Student: The target is the small subunit of assimilatory nitrite reductase [NAD(P)H] from Paenibacillaceae: MLHPVAEQLVCFYEIGNIDDFPKKVGRVVCVEETEVALFRLDDDQFYAVANRNPHPRGGTLVDGIVSDLFLYDPLYDWKISLVDGTVQAPDRGQVEVYPVVVEGKTVKLGLPACDNFLS

The starting binder is a nanobody: EVQLVESGGGVVQPGGSLRLSCVASRINIEYNFMAWYRQTPGNQRDWLATIQVFDNTIYADSVKGRFTVSRDNAKNTVYLQMNSLRPEDTALYYCRDIVRQYWGQGTLVTVSS

A model of the two together, with the target as the first chain:
């Protein structure tokens, strides 16, 4: 054993066709028991966040309103960056984000790889 | 352990350029979201730029057109090319693995005449 275990941290799963996802409307996607809120924006880019509201009272995010690169949650009007999952001031919080890629018309969601390092 | 190490900071005159580097160890940046932030004393870290899978890039309005994020997967390194630097760009610059939420320790950029 000369080196640590493999470093591939993200596995990609096919989740549908680009045409399955209306612009600016959130869609729930479940892969490997992870529930994700997926958003297709006007530039045909996709953004994915955990479908779990970071607010202490909980809830989901999928029904939130998207403006520019921000998601306004449907219950508490927290402003959340779709780019990095951070809740914007004056509120505080963090939502996990996931990569999304489009290959041809196929949409794929990246999740943490099952291959990991044990420290 | 996972580490992100930034370098390339320094003192530069207004209008100048710097290229920052972020070398990652024990994680693969190729299928990950890597980002740059900066922080001034007394303030939260401000997001600047993100490079996603297949080199899709997104920029904050404050740096769009002046900063360029890129990466070299063979060197497991993310870069931030900063052009037309202004005194208000003076800050501690951080590299971040957004998906895993790892941060680097930062590299200082000072823009002064």
């Amino acid at each position: 054993m000369l080196h640590p275990v493999a470093e591939q941290l993200v596995c990609f799963y096919e989740i549908g066709n680009i045409d399955d996802f209306p612009k600016k409307v959130g869609r729930v996607v479940c892969v490997e028991e992870t529930e994700v809120a997926l958003f297709r924006l006007d530039d045909d880019q996709f953004y994915a966040v955990a479908n779990r509201n970071p607010h202490p009272r909980g809830g989901t995010l999928v029904d939130g309103i998207v403006s520019d690169l921000f998601l306004y949650d449907p219950l508490y009007d927290w402003k959340i960056s779709l780019v990095d999952g951070t809740v914007q001031a004056p509120d505080r919080g963090q939502v996990e984000v996931y990569p999304v890629v489009v290959e041809g018309k196929t949409v794929k969601l990246g999740l943490p790889a099952c291959d990991n390092f044990l420290s | 352990e996972v580490q992100l190490v930034e370098s390339g900071g320094g003192v530069v005159q207004p209008g100048g350029s710097l290229r920052l580097s972020c070398v990652a160890s024990r994680i693969n940046i190729e299928y990950n979201f890597m980002a740059w932030y900066r922080q001034t004393p007394g303030n939260q870290r401000d997001w600047l730029a993100t490079i996603q899978v297949f080199d899709n890039t997104i920029y904050a309005d404050s740096v769009k057109g002046r900063f360029t994020v890129s990466r070299d997967n063979a060197k497991n390194t993310v870069y931030l090319q900063m052009n037309s630097l202004r005194p208000e760009d003076t800050a501690l610059y951080y590299c971040r693995d957004i998906v895993r939420q790892y941060w680097g320790q930062g590299t200082l950029v000072t823009v002064s005449s």

Where does it sit?

Tutor: Across target strands bearing F12, Y47 and V101, and loops bearing V83, D84 and P99. All structures and binding outcomes here are computer predictions, not measurements. Numbering is sequential along each chain, with no antibody scheme. Changed residues are always the nanobody's, and those they touch are the target's.

Student: The first candidate changes T to F at position 50 and I to K at 98. T50 in CDR2 grazes V83, and I98 in CDR3 rests against D84.

Tutor: Predicted binding is weaker, so the start remains the working design. Lysine might seem suited to acidic D84, but no reliable pose emerges to show a pairing.

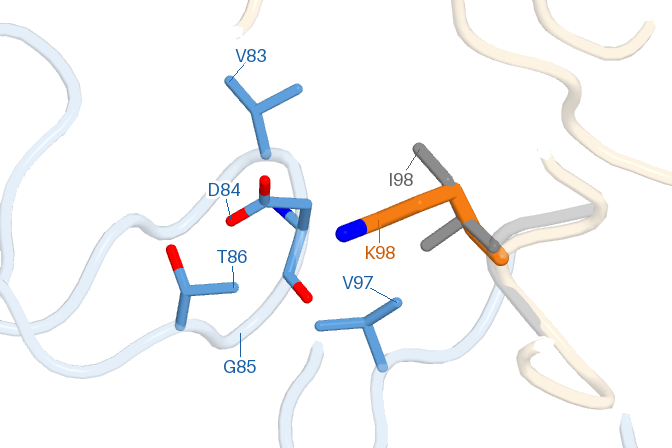
I to K at 98, overlaid on the earlier pose near target D84 and V97, with the old side chain gray, the new orange and target residues blue. Only one of the repeated predictions is pictured each time, with dashes for its possible hydrogen bonds; the text goes by what most predictions agree on, which may be fewer bonds.

Student: What about N to L at 56, which brushes Q45 from CDR2, and I to N at 98, beside D84?

Tutor: The pair is computed to be unfavorable, with an uncertain pose. Both replacements at 98 sacrifice hydrophobic packing, which may matter.

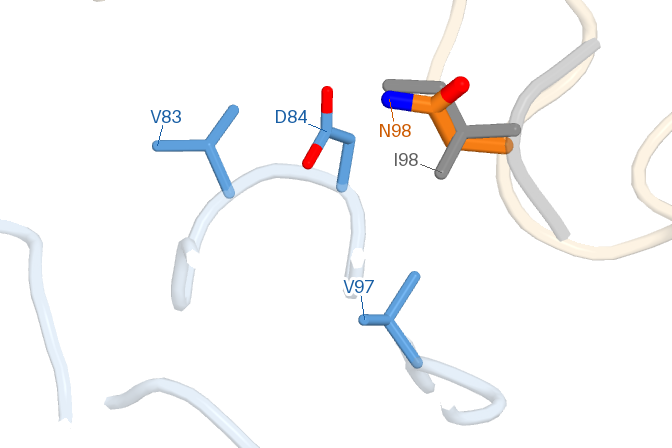
I to N at 98, near target V83, D84 and V97.

Student: And I to N at 27 with I to M at 58? I27 in CDR1 has no steady partner, while I58 in CDR2 lies against Y47.

Tutor: This is predicted to bind more weakly. Its placement is unclear, but flexible methionine may fit Y47 less well than branched isoleucine.

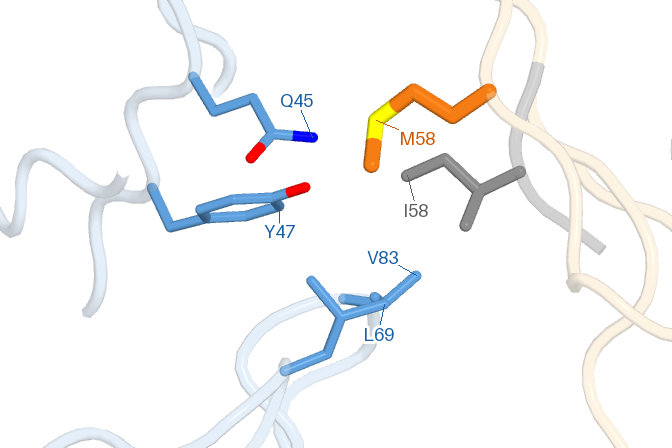
I to M at 58, near target Y47 and V83.

Student: Suppose we change I to F at 58, beside Y47, and R to N at 96? R96 in CDR3 forms a salt bridge with D84 and a hydrogen bond with Q94.

Tutor: That is predicted to be harmful, and gives no dependable pose. Neutral asparagine cannot keep the salt bridge, a plausible cost.

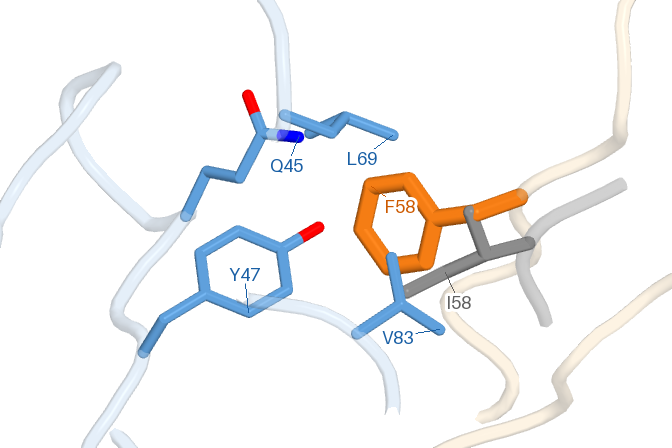
I to F at 58, near target Y47 and L69.

Student: Next is Y to I at 31, which leans on F12 from CDR1, with N to Y at 56, grazing Q45.

Tutor: Predicted binding is weaker. With the pose unresolved, contacts cannot say why.

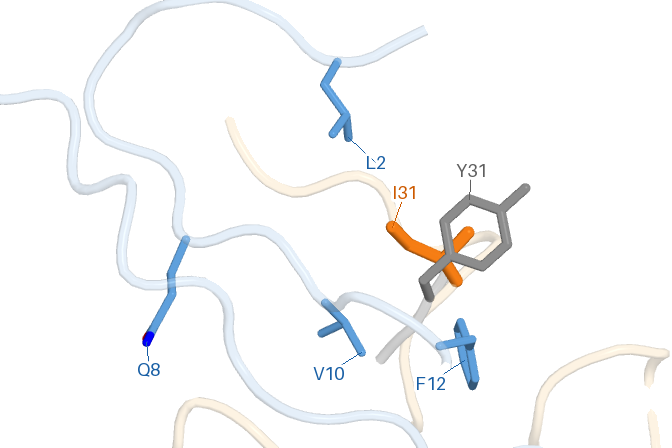
Y to I at 31, near target V10 and F12.

Student: In CDR2, how about Q to R at 52 and F to Q at 54? Q52 scarcely reaches Y47, and F54 covers V101 and E103.

Tutor: This is predicted to bind far more tightly and becomes the working design. R52 lies along Y47, hydrogen-bonding to it and to the F46 backbone. Q54 keeps the V101 contact and bonds to the V102 backbone. These polar side chains probably satisfy exposed strand backbone groups, though neither earns the credit alone.

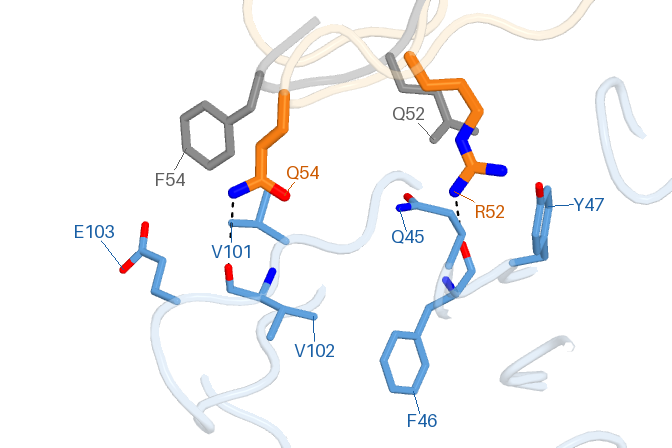
F to Q at 54 and Q to R at 52, near target F46, Y47, V101 and V102.

Student: Then R to W at 52, which holds F46 and Y47, with Q to D at 101, which meets Q94 from CDR3?

Tutor: Predicted binding is much weaker, with no trustworthy pose. Tryptophan probably cannot reproduce arginine's hydrogen bonds, and aspartate may suit this rather acidic region poorly.

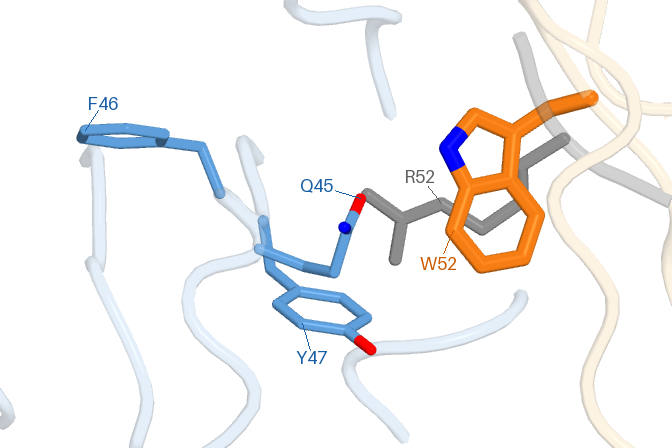
R to W at 52, overlaid on the earlier pose near target Q45, F46 and Y47.

Student: What of T to I at 50, against V83, and V to W at 99 in CDR3, against target P99?

Tutor: They are computed to be unfavorable. I50 still meets V83, and W99 spreads over V10, P99, G110, L111 and P112, but nanobody I98 loses target V97. The large ring may displace its neighbor.

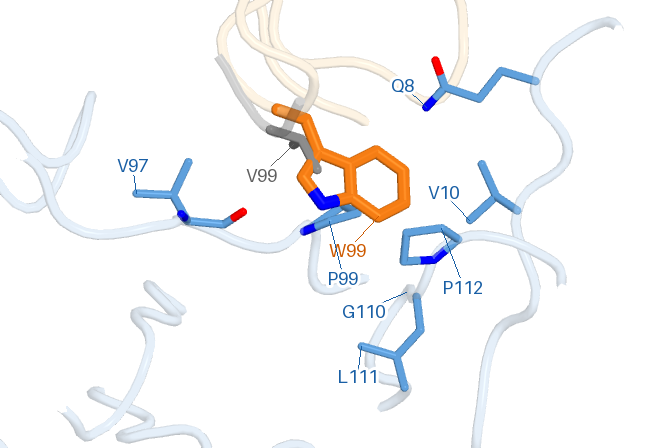
V to W at 99, near target V10, P99 and P112.

Student: Consider N to I at 28 in CDR1 and V to P at 53 in CDR2. N28 skims E7 and Q8, while V53 sits on P99 and V101.

Tutor: The candidate is predicted to bind far more weakly. I28 only grazes L9, and P53 retains V101 but not P99. Those small differences hardly explain so large a drop.

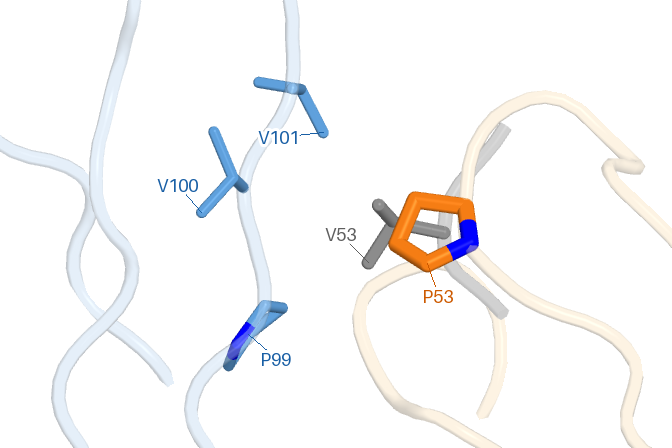
V to P at 53, near target P99 and V101.

Student: And N to I at 28, near E7 and Q8, with F to N at 33? F33 in CDR1 contacts V97, Y98 and P99.

Tutor: Predicted binding is stronger, and both changes are kept. I28 now settles against L9, while N33 just brushes V97 and P99. The hydrophobic contact may help, but since I28 also appears in the previous candidate, context evidently matters.

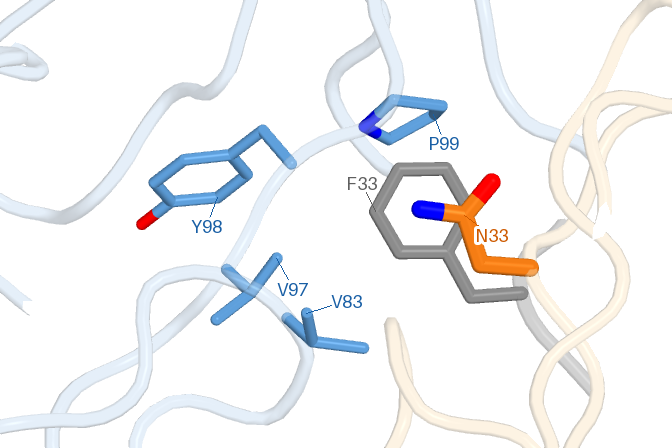
F to N at 33, near target V97, Y98 and P99.

Student: How about I to M at 28, now on L9, and T to Y at 50, on V83?

Tutor: Together they are predicted to be very harmful. M28 meets E7 instead of L9. Y50 bonds to the V83 backbone, but nanobody I58 loses V83 and R52 loses its bond to Y47, suggesting crowding in CDR2.

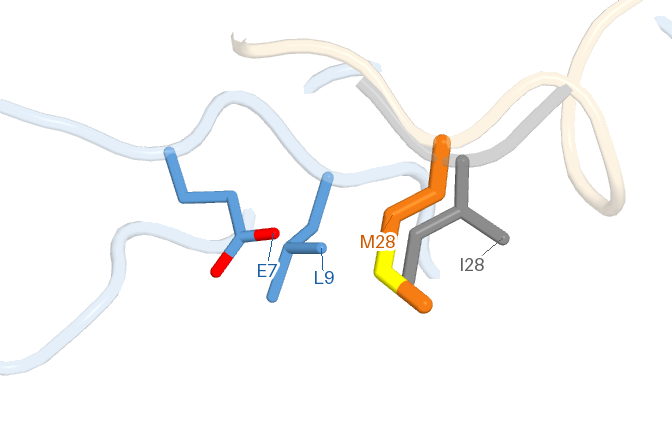
I to M at 28, near target E7 and L9.

Student: Next is Y to M at 31, against F12, with V to P at 53, against P99 and V101.

Tutor: This is predicted to bind more tightly and becomes the working design. Both positions keep those partners. In CDR1, I27 gains Q8, N32 gains V10, and I28 forms a backbone-to-backbone hydrogen bond with Q8. A better seated loop may outweigh the losses, which include R52's bond to Y47. Proline at 53 is thus acceptable in this setting.

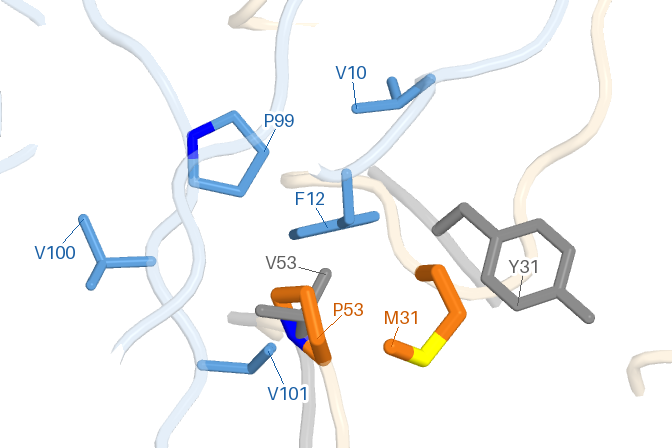
V to P at 53 and Y to M at 31, near target F12, P99 and V101.

Student: What about T to L at 50, touching V83, and Q to H at 101, touching Q94?

Tutor: Predicted binding is weaker. Both contacts persist and framework W47 gains target L69, but I58 again loses V83, perhaps pushed off by the bulk at 50.

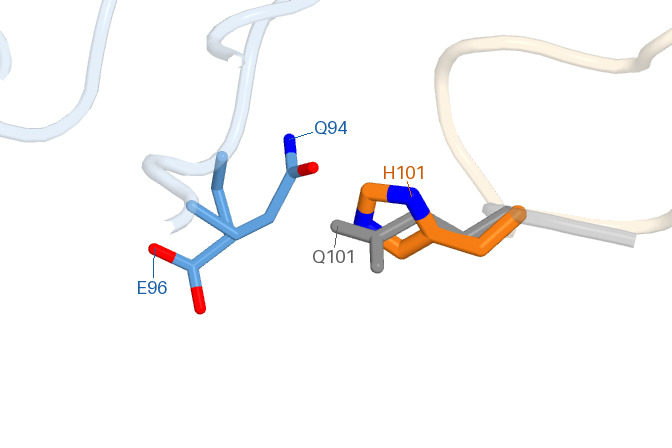
Q to H at 101, near target Q94 and E96.

Student: And P to A at 53, on P99 and V101, with N to E at 56, just reaching Q45?

Tutor: That is computed to be unfavorable. A53 only skims V100 and V101, while E56 meets Q45 but lies near negatively charged D43. Reduced packing and repulsion could both contribute, and CDR1 also loses its backbone bonds to Q8.

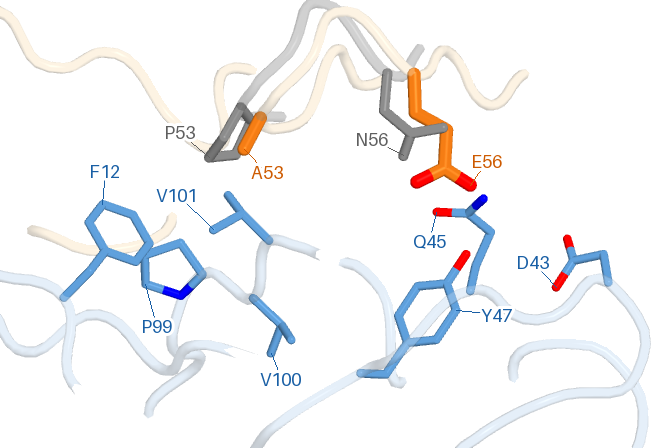
P to A at 53 and N to E at 56, near target D43, Q45 and V101.

Student: Take I to K at 58, against Y47 and V83, and R to S at 96, bonded to D84 and Q94.

Tutor: Predicted binding is far weaker, and the pose is uncertain. The likely costs are a charge on a hydrophobic patch and a missing salt bridge.

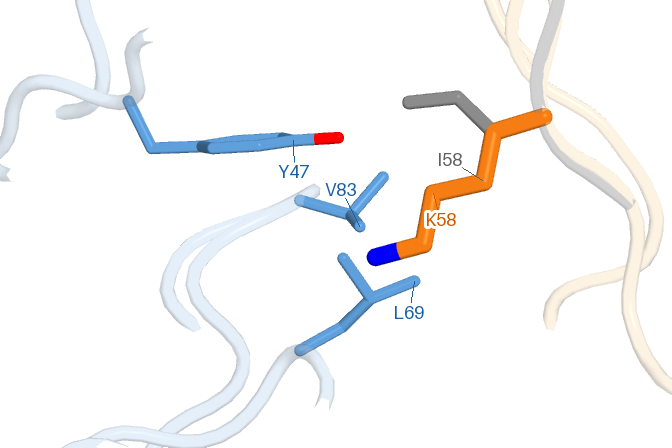
I to K at 58, overlaid on the earlier pose near target Y47, L69 and V83.

Student: What about I to L at 58, on Y47 and V83, with R to K at 100? R100 in CDR3 lies against Q8 and P112, and bonds to Q8 and the L9 backbone.

Tutor: The pair is predicted to be harmful. L58 keeps only V83. K100 retains Q8 and P112 and gains a salt bridge with D115, but drops the L9 bond. The new bridge apparently cannot repay those losses.

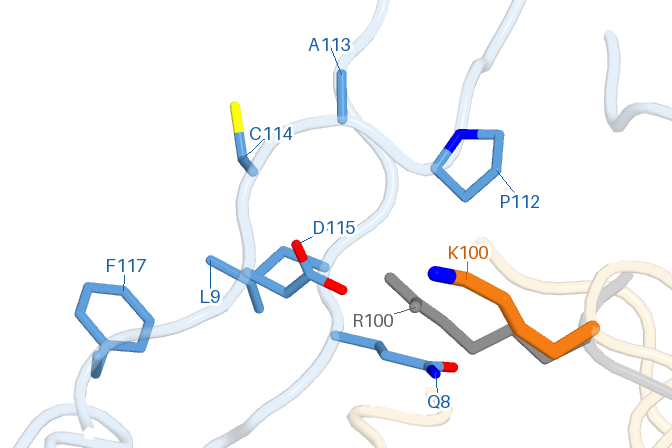
R to K at 100, near target Q8, L9, P112 and D115.

Student: In CDR1, how about R to W at 26 and N to Y at 32? R26 pairs its backbone with Q8's, and N32 touches V10.

Tutor: This is computed to be strongly unfavorable. W26 reaches M1 and L2, and Y32 bonds to the Q8 and V10 backbones. However, nanobody I28 loses E7, L9 and its Q8 bond, so the rings may pull the loop out of register.

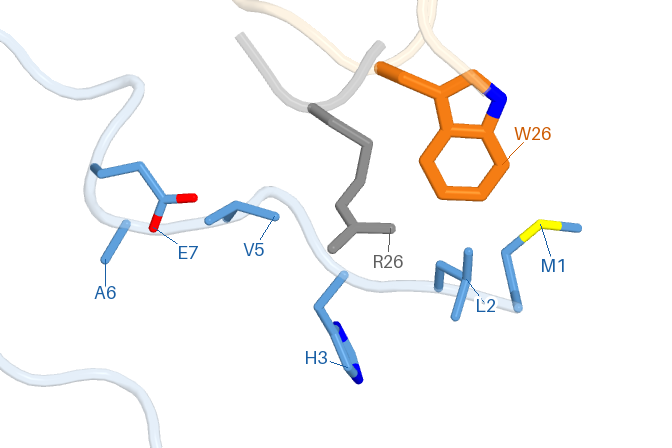
R to W at 26, near target M1 and L2.

Student: Which design comes out best?

Tutor: The one carrying I28, M31, N33, R52, P53 and Q54, predicted to bind far more tightly than the start, with a confidently modelled interface: EVQLVESGGGVVQPGGSLRLSCVASRIIIEMNNMAWYRQTPGNQRDWLATIRPQDNTIYADSVKGRFTVSRDNAKNTVYLQMNSLRPEDTALYYCRDIVRQYWGQGTLVTVSS

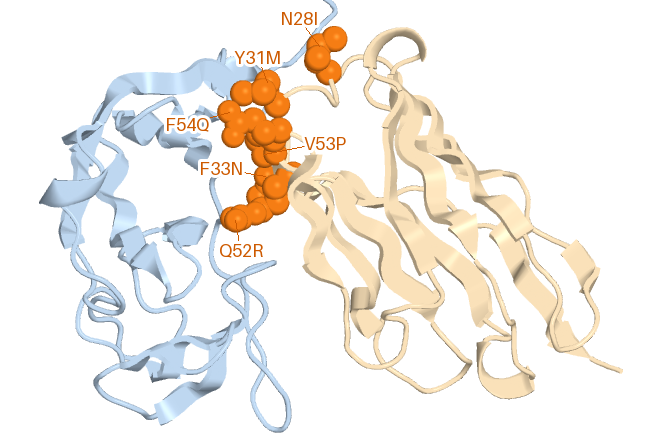
The final complex, with the target pale blue, the nanobody pale orange and side chains differing from the start as orange spheres.

Student: So what does this target want from a binder?

Tutor: The predictions favor a CDR1 backbone paired with target Q8, with hydrophobic I28 on L9 and M31 on F12. They favor three nanobody arginines: R52 at Q45, F46 and Y47, R96 at D84 and Q94, and R100 at Q8 and L9. Framework Y37 also bonds to D84. Modest side chains supply the packing: T50 on V83, P53 on P99 and V101, I58 on Y47 and V83, and I98 on D84 and V97.

They disfavor extra bulk at 50 or 99, large rings at 26 and 32, an acid near target D43, and replacing I58, I98 or those arginines. Because every change comes paired with another, these single-position preferences remain inferences.